# Substitutions in an antibody Fv against inosine-5'-monophosphate dehydrogenase

The target is inosine-5'-monophosphate dehydrogenase from Chloroflexota.

Target sequence: MASVLKQYKVRDWMTPNPITISPRTTLPEAHQIMKEKRIRRLPVVDENGHLVGIVTLGDVREASPSDATSLSIFELNYLLARLTVDKIMTRKVITVTPDTPIYEAARLMLEHKIGGLPVVENGRVVGIITESDIFKMVVRLAAEE

Starting Fv, heavy (HC) and light (LC) chains each numbered sequentially: VH: QVQLQESGPGLVKPSETLSLTCTVSGFSLINYLLHWVRQAPGKGLEWLGVISTFIGAAYNTPFTSRLTISVDTSKNQFSLKLSSVTAADTAVYYCARMDDLALDHWGQGTLVTVSS VL: EIVLTQSPDFQSVTPKEKVTITCRASQSSSNSLHWYQQKPDQSPKLLIKHTSELASGIPSRFSGSGSGTDFTLTINSLEAEDAATYYCQQNSYSSLTFGQGTKLEIK

The two are predicted to dock like this:
Amino acid sequence: MASVLKQYKVRDWMTPNPITISPRTTLPEAHQIMKEKRIRRLPVVDENGHLVGIVTLGDVREASPSDATSLSIFELNYLLARLTVDKIMTRKVITVTPDTPIYEAARLMLEHKIGGLPVVENGRVVGIITESDIFKMVVRLAAEE
Amino acid sequence: QVQLQESGPGLVKPSETLSLTCTVSGFSLINYLLHWVRQAPGKGLEWLGVISTFIGAAYNTPFTSRLTISVDTSKNQFSLKLSSVTAADTAVYYCARMDDLALDHWGQGTLVTVSS
Amino acid sequence: EIVLTQSPDFQSVTPKEKVTITCRASQSSSNSLHWYQQKPDQSPKLLIKHTSELASGIPSRFSGSGSGTDFTLTINSLEAEDAATYYCQQNSYSSLTFGQGTKLEIK
């Protein structure tokens, strides 16, 4: 049982070629991408495609001052439209490679209480693996018997 | 180049709903506040309301019960619906973009006449 | 709610004269006082933002000043093309208000 799970690699279950954004992407833009594509996290990459951060839907919502009543809607939108993801993103990103066993990716998610990991190869983002992908794996493997 | 253009019916019957669309080009409407302003013939400018895709909408107090502003980012459009219209709603309707807290670009305006 | 009162409502002016238009707010407000020009049968055009900052492409004969509740638009040497209606505008917490307008005509 445990040895069978060690055979499955991140590359087999990851979302390849994920949508990424630049450090200069604004919070409204990042939020719109997440909403339209129904995704909860975006790897942030530089001009060369190298991973420099990750931003989540929670990060975008947390950056919005939900209880701030001193600003007008005009001032609030002005500030938010100038707030870029490089100001709020997580810079010390926990990653895996395409050859990482799935159970190690799952262990990292549990240990660090995170729902998804960028998959990197030679510093470049090649995929993303999430808790949902792991659940899909479990369902598919159970159905194949 | 930044452009805004209003479209919709020029004639609306009393008690019905006035419906207008503003189509934008040359900028991403996601990053801007988008406004509707009207001007009755021979009168001054009257602000109707604003929408932000990220924050939501706000309306001028006299219109809160009748006005809805909405946005469709996939079509680069935002829209106005004003219900239960009367002759007092006859006006030129403008859409406008707000940048740096000022209305820096305006549509050409469209005349809407409320008449039987 | 802020009410903006402009003065005068109407002024007939001679080219090359200095013209001054005032805008008074009913309450002290932020620095978000803006001025627009509307020529006959045209949409408004932004002239001045944030009290004194000229918008892109606006001639230097236009200037703005003021603070608190009292604001002024000045045209230092009026040209014929400046015949228009001028509006001040201010943002508040969740609303936006225009002055009633000042119409300038050429004698």

Nothing here is measured: all structures and effects on binding are computed predictions.

## Trial 1: LC S92→I

Q: The starting Fv, the first parent, has no reliable modelled pose, so its contacts are unknown. What does LC S92→I in CDR-L3 do?

A: Predicted binding is unchanged, and the parent stays. The isoleucine makes no lasting contact, so its larger nonpolar surface probably goes unused.

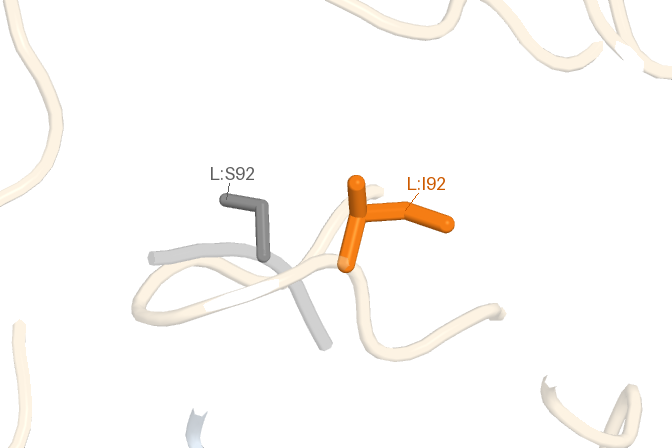
LC S92→I, old side chain gray and new orange, with no target residue (blue in other close-ups) near enough to draw. Only one of the repeated predictions is pictured each time, with dashes for its possible hydrogen bonds; the text goes by what most predictions agree on, which may be fewer bonds.

## Trial 2: HC F54→W, HC A57→F, LC Y93→S

Q: What if HC F54→W and A57→F enlarge two CDR-H2 residues while LC Y93→S shrinks one in CDR-L3?

A: The predicted effect is neutral, and none is kept. HC F57 rests against target T69 and S70 and forms a backbone hydrogen bond with L71. HC W54 only grazes target P65, and LC S93 brushes target S72, I73 and F74. Their individual effects cannot be separated.

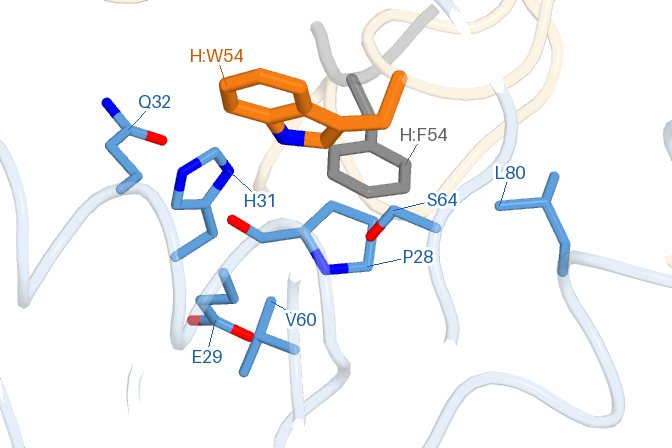
HC F54→W with target P28, H31, V60, S64 and L80.

## Trial 3: HC I30→R

Q: How does a positive charge in CDR-H1, HC I30→R, fare?

A: Predicted affinity falls, so isoleucine stays. No dependable pose emerges to show why.

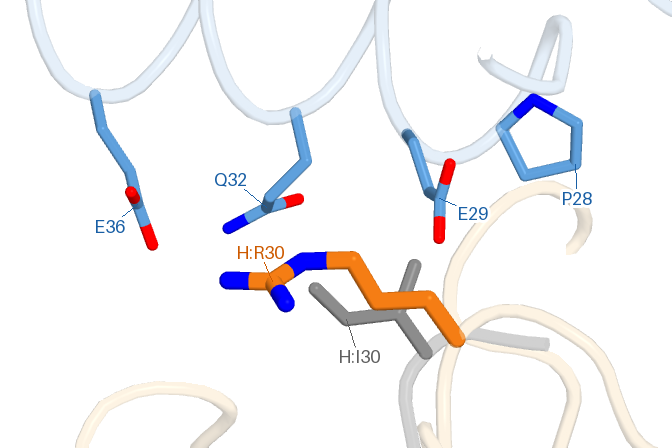
HC I30→R with target P28, E29, Q32 and E36.

## Trial 4: HC F54→Q

Q: HC F54→Q exchanges an aromatic ring for a polar amide. What follows?

A: The substitution is computed to be unfavorable and is dropped. Its contacts are uncertain, but losing nonpolar surface may be the cost.

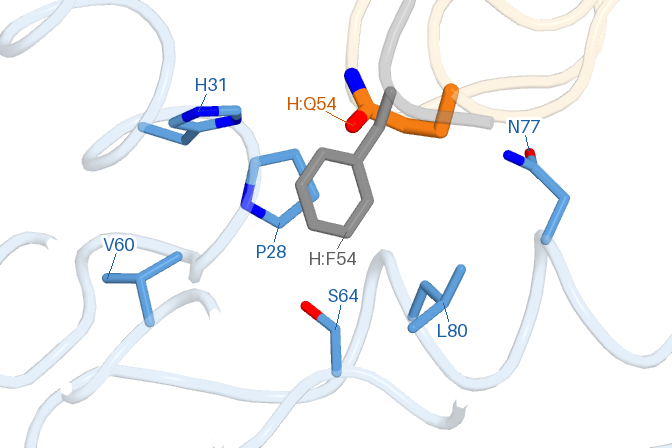
HC F54→Q with target P28, H31, S64, N77 and L80.

## Trial 5: HC N31→S, HC Y32→L, HC L33→S

Q: What happens when HC N31→S, Y32→L and L33→S shrink consecutive CDR-H1 side chains?

A: Predicted binding is about the same, and the parent stands. HC S31 skims target A81, HC S33 skims target N77, and HC L32 has no consistent partner. Such light contacts probably add little.

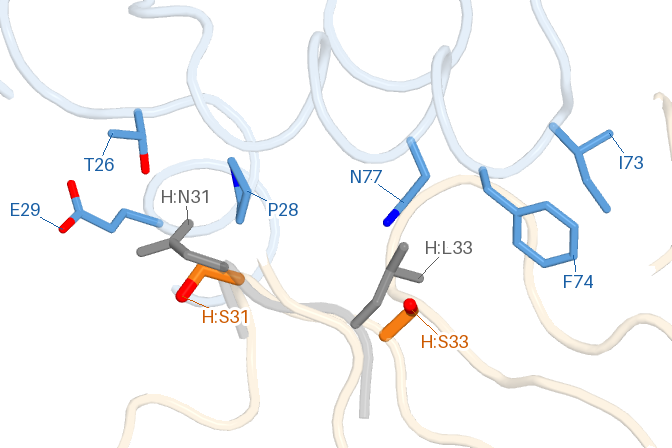
HC N31→S and L33→S with target T26, E29, I73, F74 and N77.

## Trial 6: HC D100→I

Q: HC D100→I replaces an acid in CDR-H3 with a branched hydrocarbon. Does it matter?

A: Predicted affinity holds level, and aspartate is retained. The pose remains uncertain, so removing this charge seems insufficient to settle it.

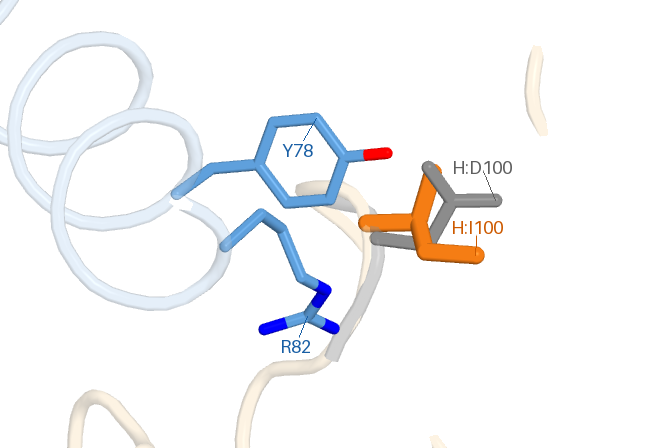
HC D100→I with target Y78 and R82.

## Trial 7: HC L33→E

Q: What is the effect of making a nonpolar CDR-H1 residue acidic, HC L33→E?

A: The predicted effect is negative, and leucine stays. The model offers no trustworthy contacts. Since the serine-containing variant in trial 5 is neutral, charge may matter more than the loss of leucine.

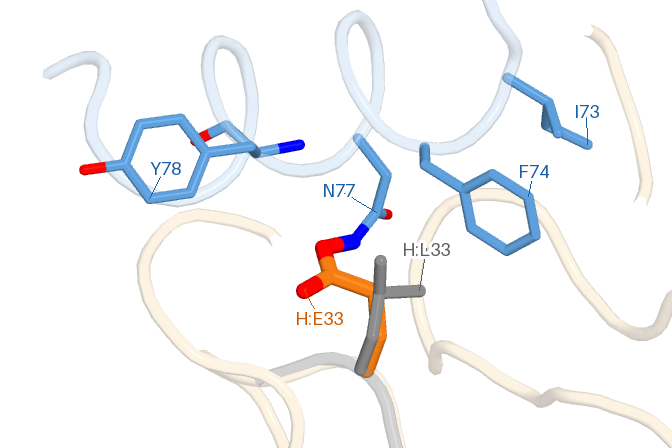
HC L33→E with target I73, F74, N77 and Y78.

## Trial 8: HC I55→E, HC L101→D, LC S95→D

Q: HC I55→E, HC L101→D and LC S95→D put acids into CDR-H2, CDR-H3 and CDR-L3. How does the Fv respond?

A: It is predicted to bind worse, and the set is discarded. No firm pose results. The cost of stripping water from carboxylates could contribute, but no single substitution can be blamed.

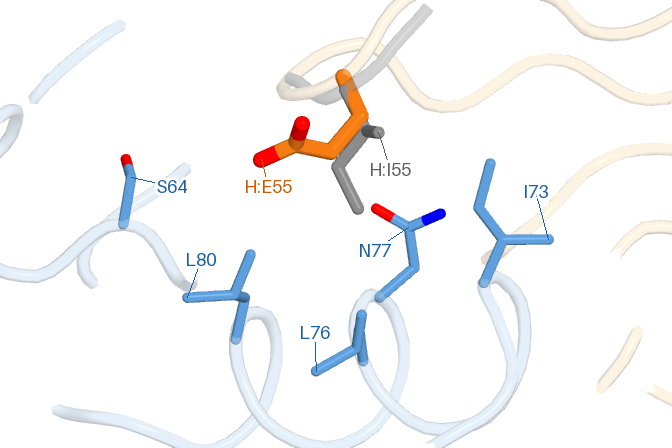
HC I55→E with target I73, L76, N77 and L80.

## Trial 9: HC I30→M, HC L33→W, HC L101→V

Q: What comes of reshaping hydrophobic side chains with HC I30→M, L33→W and L101→V?

A: Predicted binding is essentially unchanged, so the parent remains. HC M30 lies against target E29 and Q32, and HC V101 against target F74 and E75. HC W33 contacts target I73, F74 and N77 and hydrogen-bonds to the I73 backbone. These contacts do not explain the lack of gain.

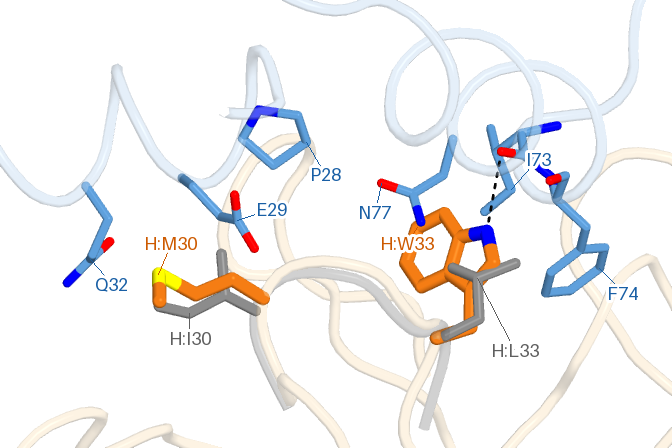
HC L33→W and I30→M with target E29, Q32, I73, F74 and N77.

## Trial 10: LC S94→P

Q: Proline restricts the backbone. What does LC S94→P do in CDR-L3?

A: It is computed to be neutral and is not adopted. The proline just reaches target L71 and I73, perhaps too lightly to matter.

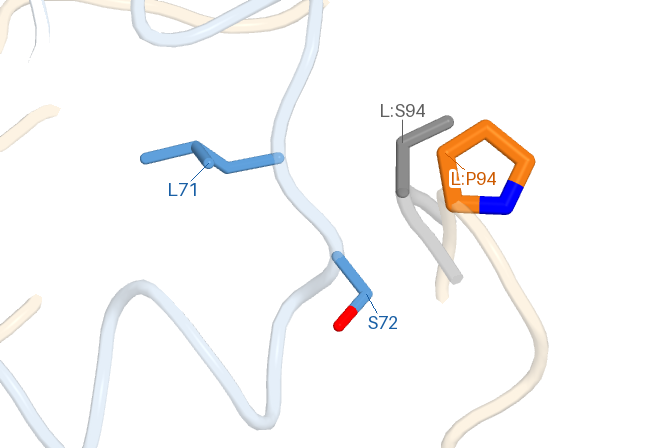
LC S94→P with target L71 and S72, the parent superimposed on the new pose.

## Trial 11: HC I30→N, HC N31→F, HC D100→F

Q: HC I30→N adds an amide, while HC N31→F and D100→F add rings. What is the result?

A: Predicted binding is reduced, and none carries forward. With simultaneous changes and no credible pose, the cause is unresolved.

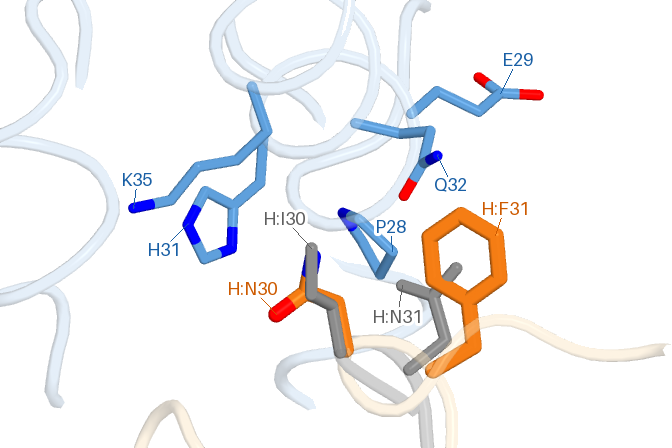
HC N31→F and I30→N with target P28, E29, H31 and Q32, the parent superimposed on the new pose.

## Trial 12: LC Y93→N

Q: What if LC Y93→N trades a bulky CDR-L3 ring for a small amide?

A: Predicted affinity stays about level, and the parent is kept. LC N93 forms a backbone-to-backbone hydrogen bond with target I73, apparently not enough by itself.

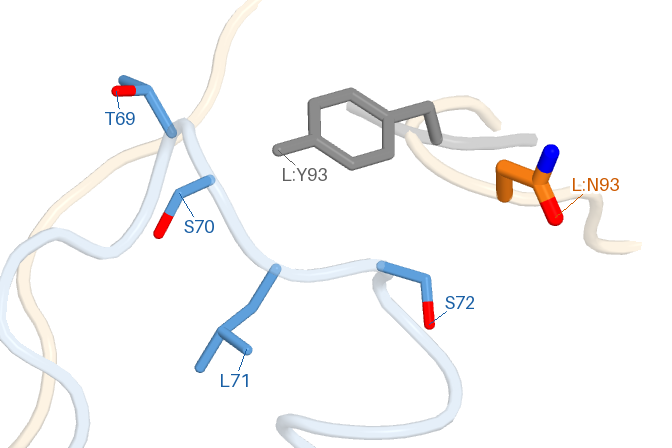
LC Y93→N with target T69, S70, L71 and S72.

## Trial 13: LC Y93→T

Q: LC Y93→T replaces the same tyrosine, its contacts unknown, with a small, branched, hydroxyl-bearing residue. How does it fare?

A: The variant is predicted to bind better and becomes the parent. LC T93 makes the same backbone bond to target I73 as asparagine, so that bond alone cannot explain the gain. Threonine's β-branch, which asparagine and serine lack, may favor a suitable loop shape.

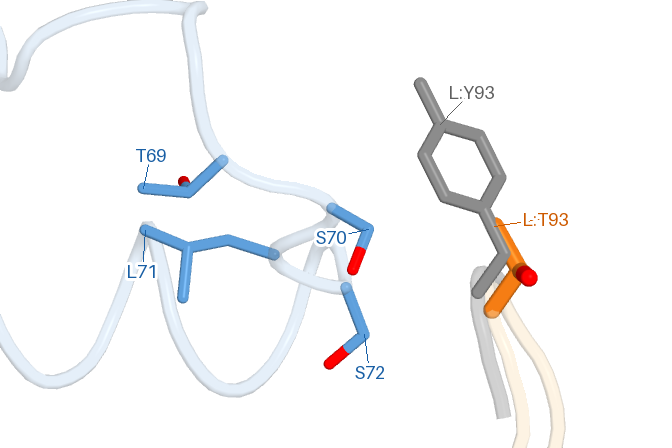
LC Y93→T with target T69, S70, L71 and S72.

## Trial 14: HC L101→F

Q: In the new parent, HC L101 in CDR-H3 sits against target F74, E75 and Y78. What does HC L101→F do?

A: Predicted affinity rises, and the substitution is kept. Phenylalanine meets the same residues, and its broad ring probably suits the two aromatic neighbors better.

Shifts elsewhere may contribute. HC I30, L33 and I55 gain contacts with target P28, I73 and L76, respectively. HC H35 and V50 lose touch with target F74, and HC S52 loses its hydrogen bond to target N77.

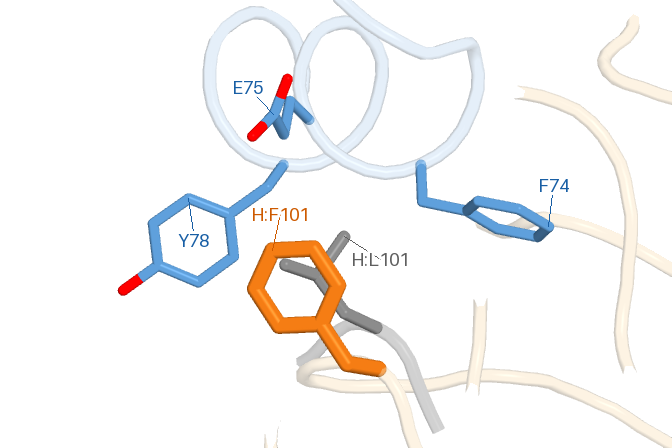
HC L101→F with target F74, E75 and Y78.

## Trial 15: HC I30→V, HC I55→L, LC S92→G

Q: HC I30 contacts target P28, E29 and Q32; HC I55 contacts target I73, L76, N77 and L80; LC S92 grazes target S72 and F74. What follows from HC I30→V, HC I55→L and LC S92→G?

A: The predicted effect is positive, and all three enter the parent. Each position keeps its partners, while HC F54 gains contact with target S64 and framework residue HC T73 with target Q32. A subtly better fit is plausible, though no substitution can be credited alone.

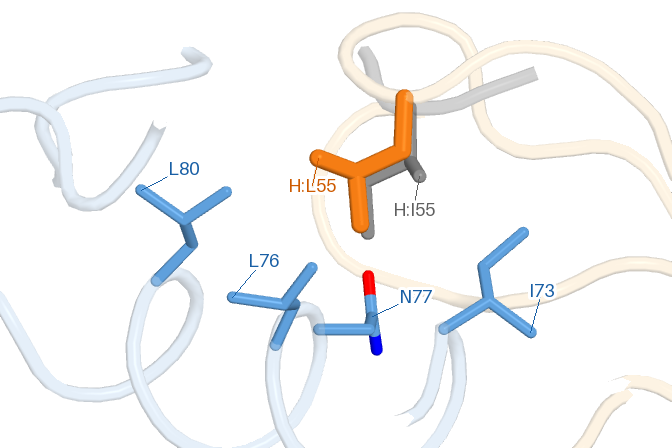
HC I55→L with target I73, L76, N77 and L80.

## Trial 16: HC S52→N, HC A58→F, LC S94→T

Q: In CDR-H2, HC S52 brushes target N77 and HC A58 has no stable contact, while LC S94 brushes target F74. What do HC S52→N, HC A58→F and LC S94→T change?

A: Predicted binding is improved, and the set is kept. HC F58 presses against target I73, which LC T94 lightly touches, and HC N52 still only brushes target N77. HC F54 gains target L27, and the backbone bond between LC T93 and target I73, absent from the parent, returns. HC L33 and L55 lose contact with target I73. The new ring may take over covering that residue, but its contribution is not isolated.

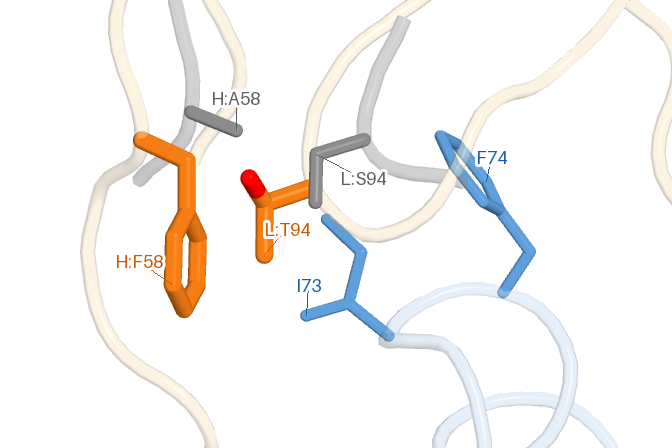
LC S94→T and HC A58→F with target I73 and F74.

## The combined substitutions

The best design carries HC I30→V, S52→N, I55→L, A58→F and L101→F, with LC S92→G, Y93→T and S94→T. It is predicted to bind far better than the start, and its interface is modelled with confidence.

Final sequence: VH: QVQLQESGPGLVKPSETLSLTCTVSGFSLVNYLLHWVRQAPGKGLEWLGVINTFLGAFYNTPFTSRLTISVDTSKNQFSLKLSSVTAADTAVYYCARMDDFALDHWGQGTLVTVSS VL: EIVLTQSPDFQSVTPKEKVTITCRASQSSSNSLHWYQQKPDQSPKLLIKHTSELASGIPSRFSGSGSGTDFTLTINSLEAEDAATYYCQQNGTTSLTFGQGTKLEIK

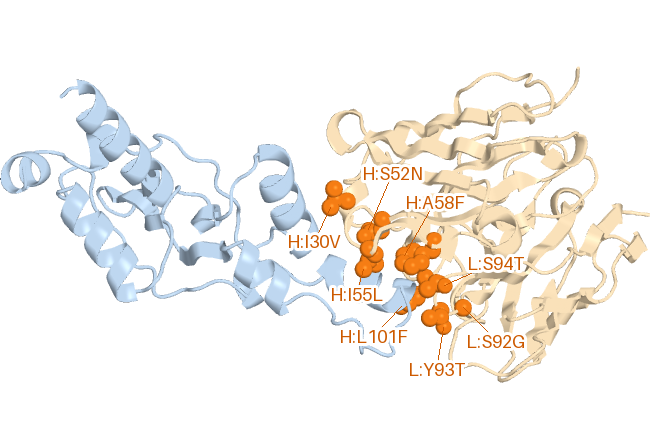
The final complex, target pale blue and Fv pale orange, with side chains that differ from the start as orange spheres.

## What the predictions favor

The predictions favor hydrophobic cover for the target helix running from I73 to L80. An aromatic ring at HC 101 meets target F74, E75 and Y78, while HC L33, HC M98 and LC N91 also surround target F74. HC F58 covers target I73, and aliphatic HC L55 lies along target L76, N77 and L80. At LC 93, whose backbone bonds to target I73, threonine is preferred over tyrosine or asparagine.

A second patch spans target T26 to E36. Nonpolar HC V30 and aromatic HC F54 sit around target P28. Small polar side chains supply hydrogen bonds: HC S28 to target E29, HC N31 to target T26 and E29, and HC T73 to target Q32 and E36.

The predictions disfavor arginine at HC 30, glutamate at HC 33 and glutamine at HC 54. They also disfavor, as sets, acids at HC 55, HC 101 and LC 95, and asparagine at HC 30 with phenylalanines at HC 31 and 100. Overall, they favor keeping the hydrophobic contact positions hydrophobic and adjusting their shape.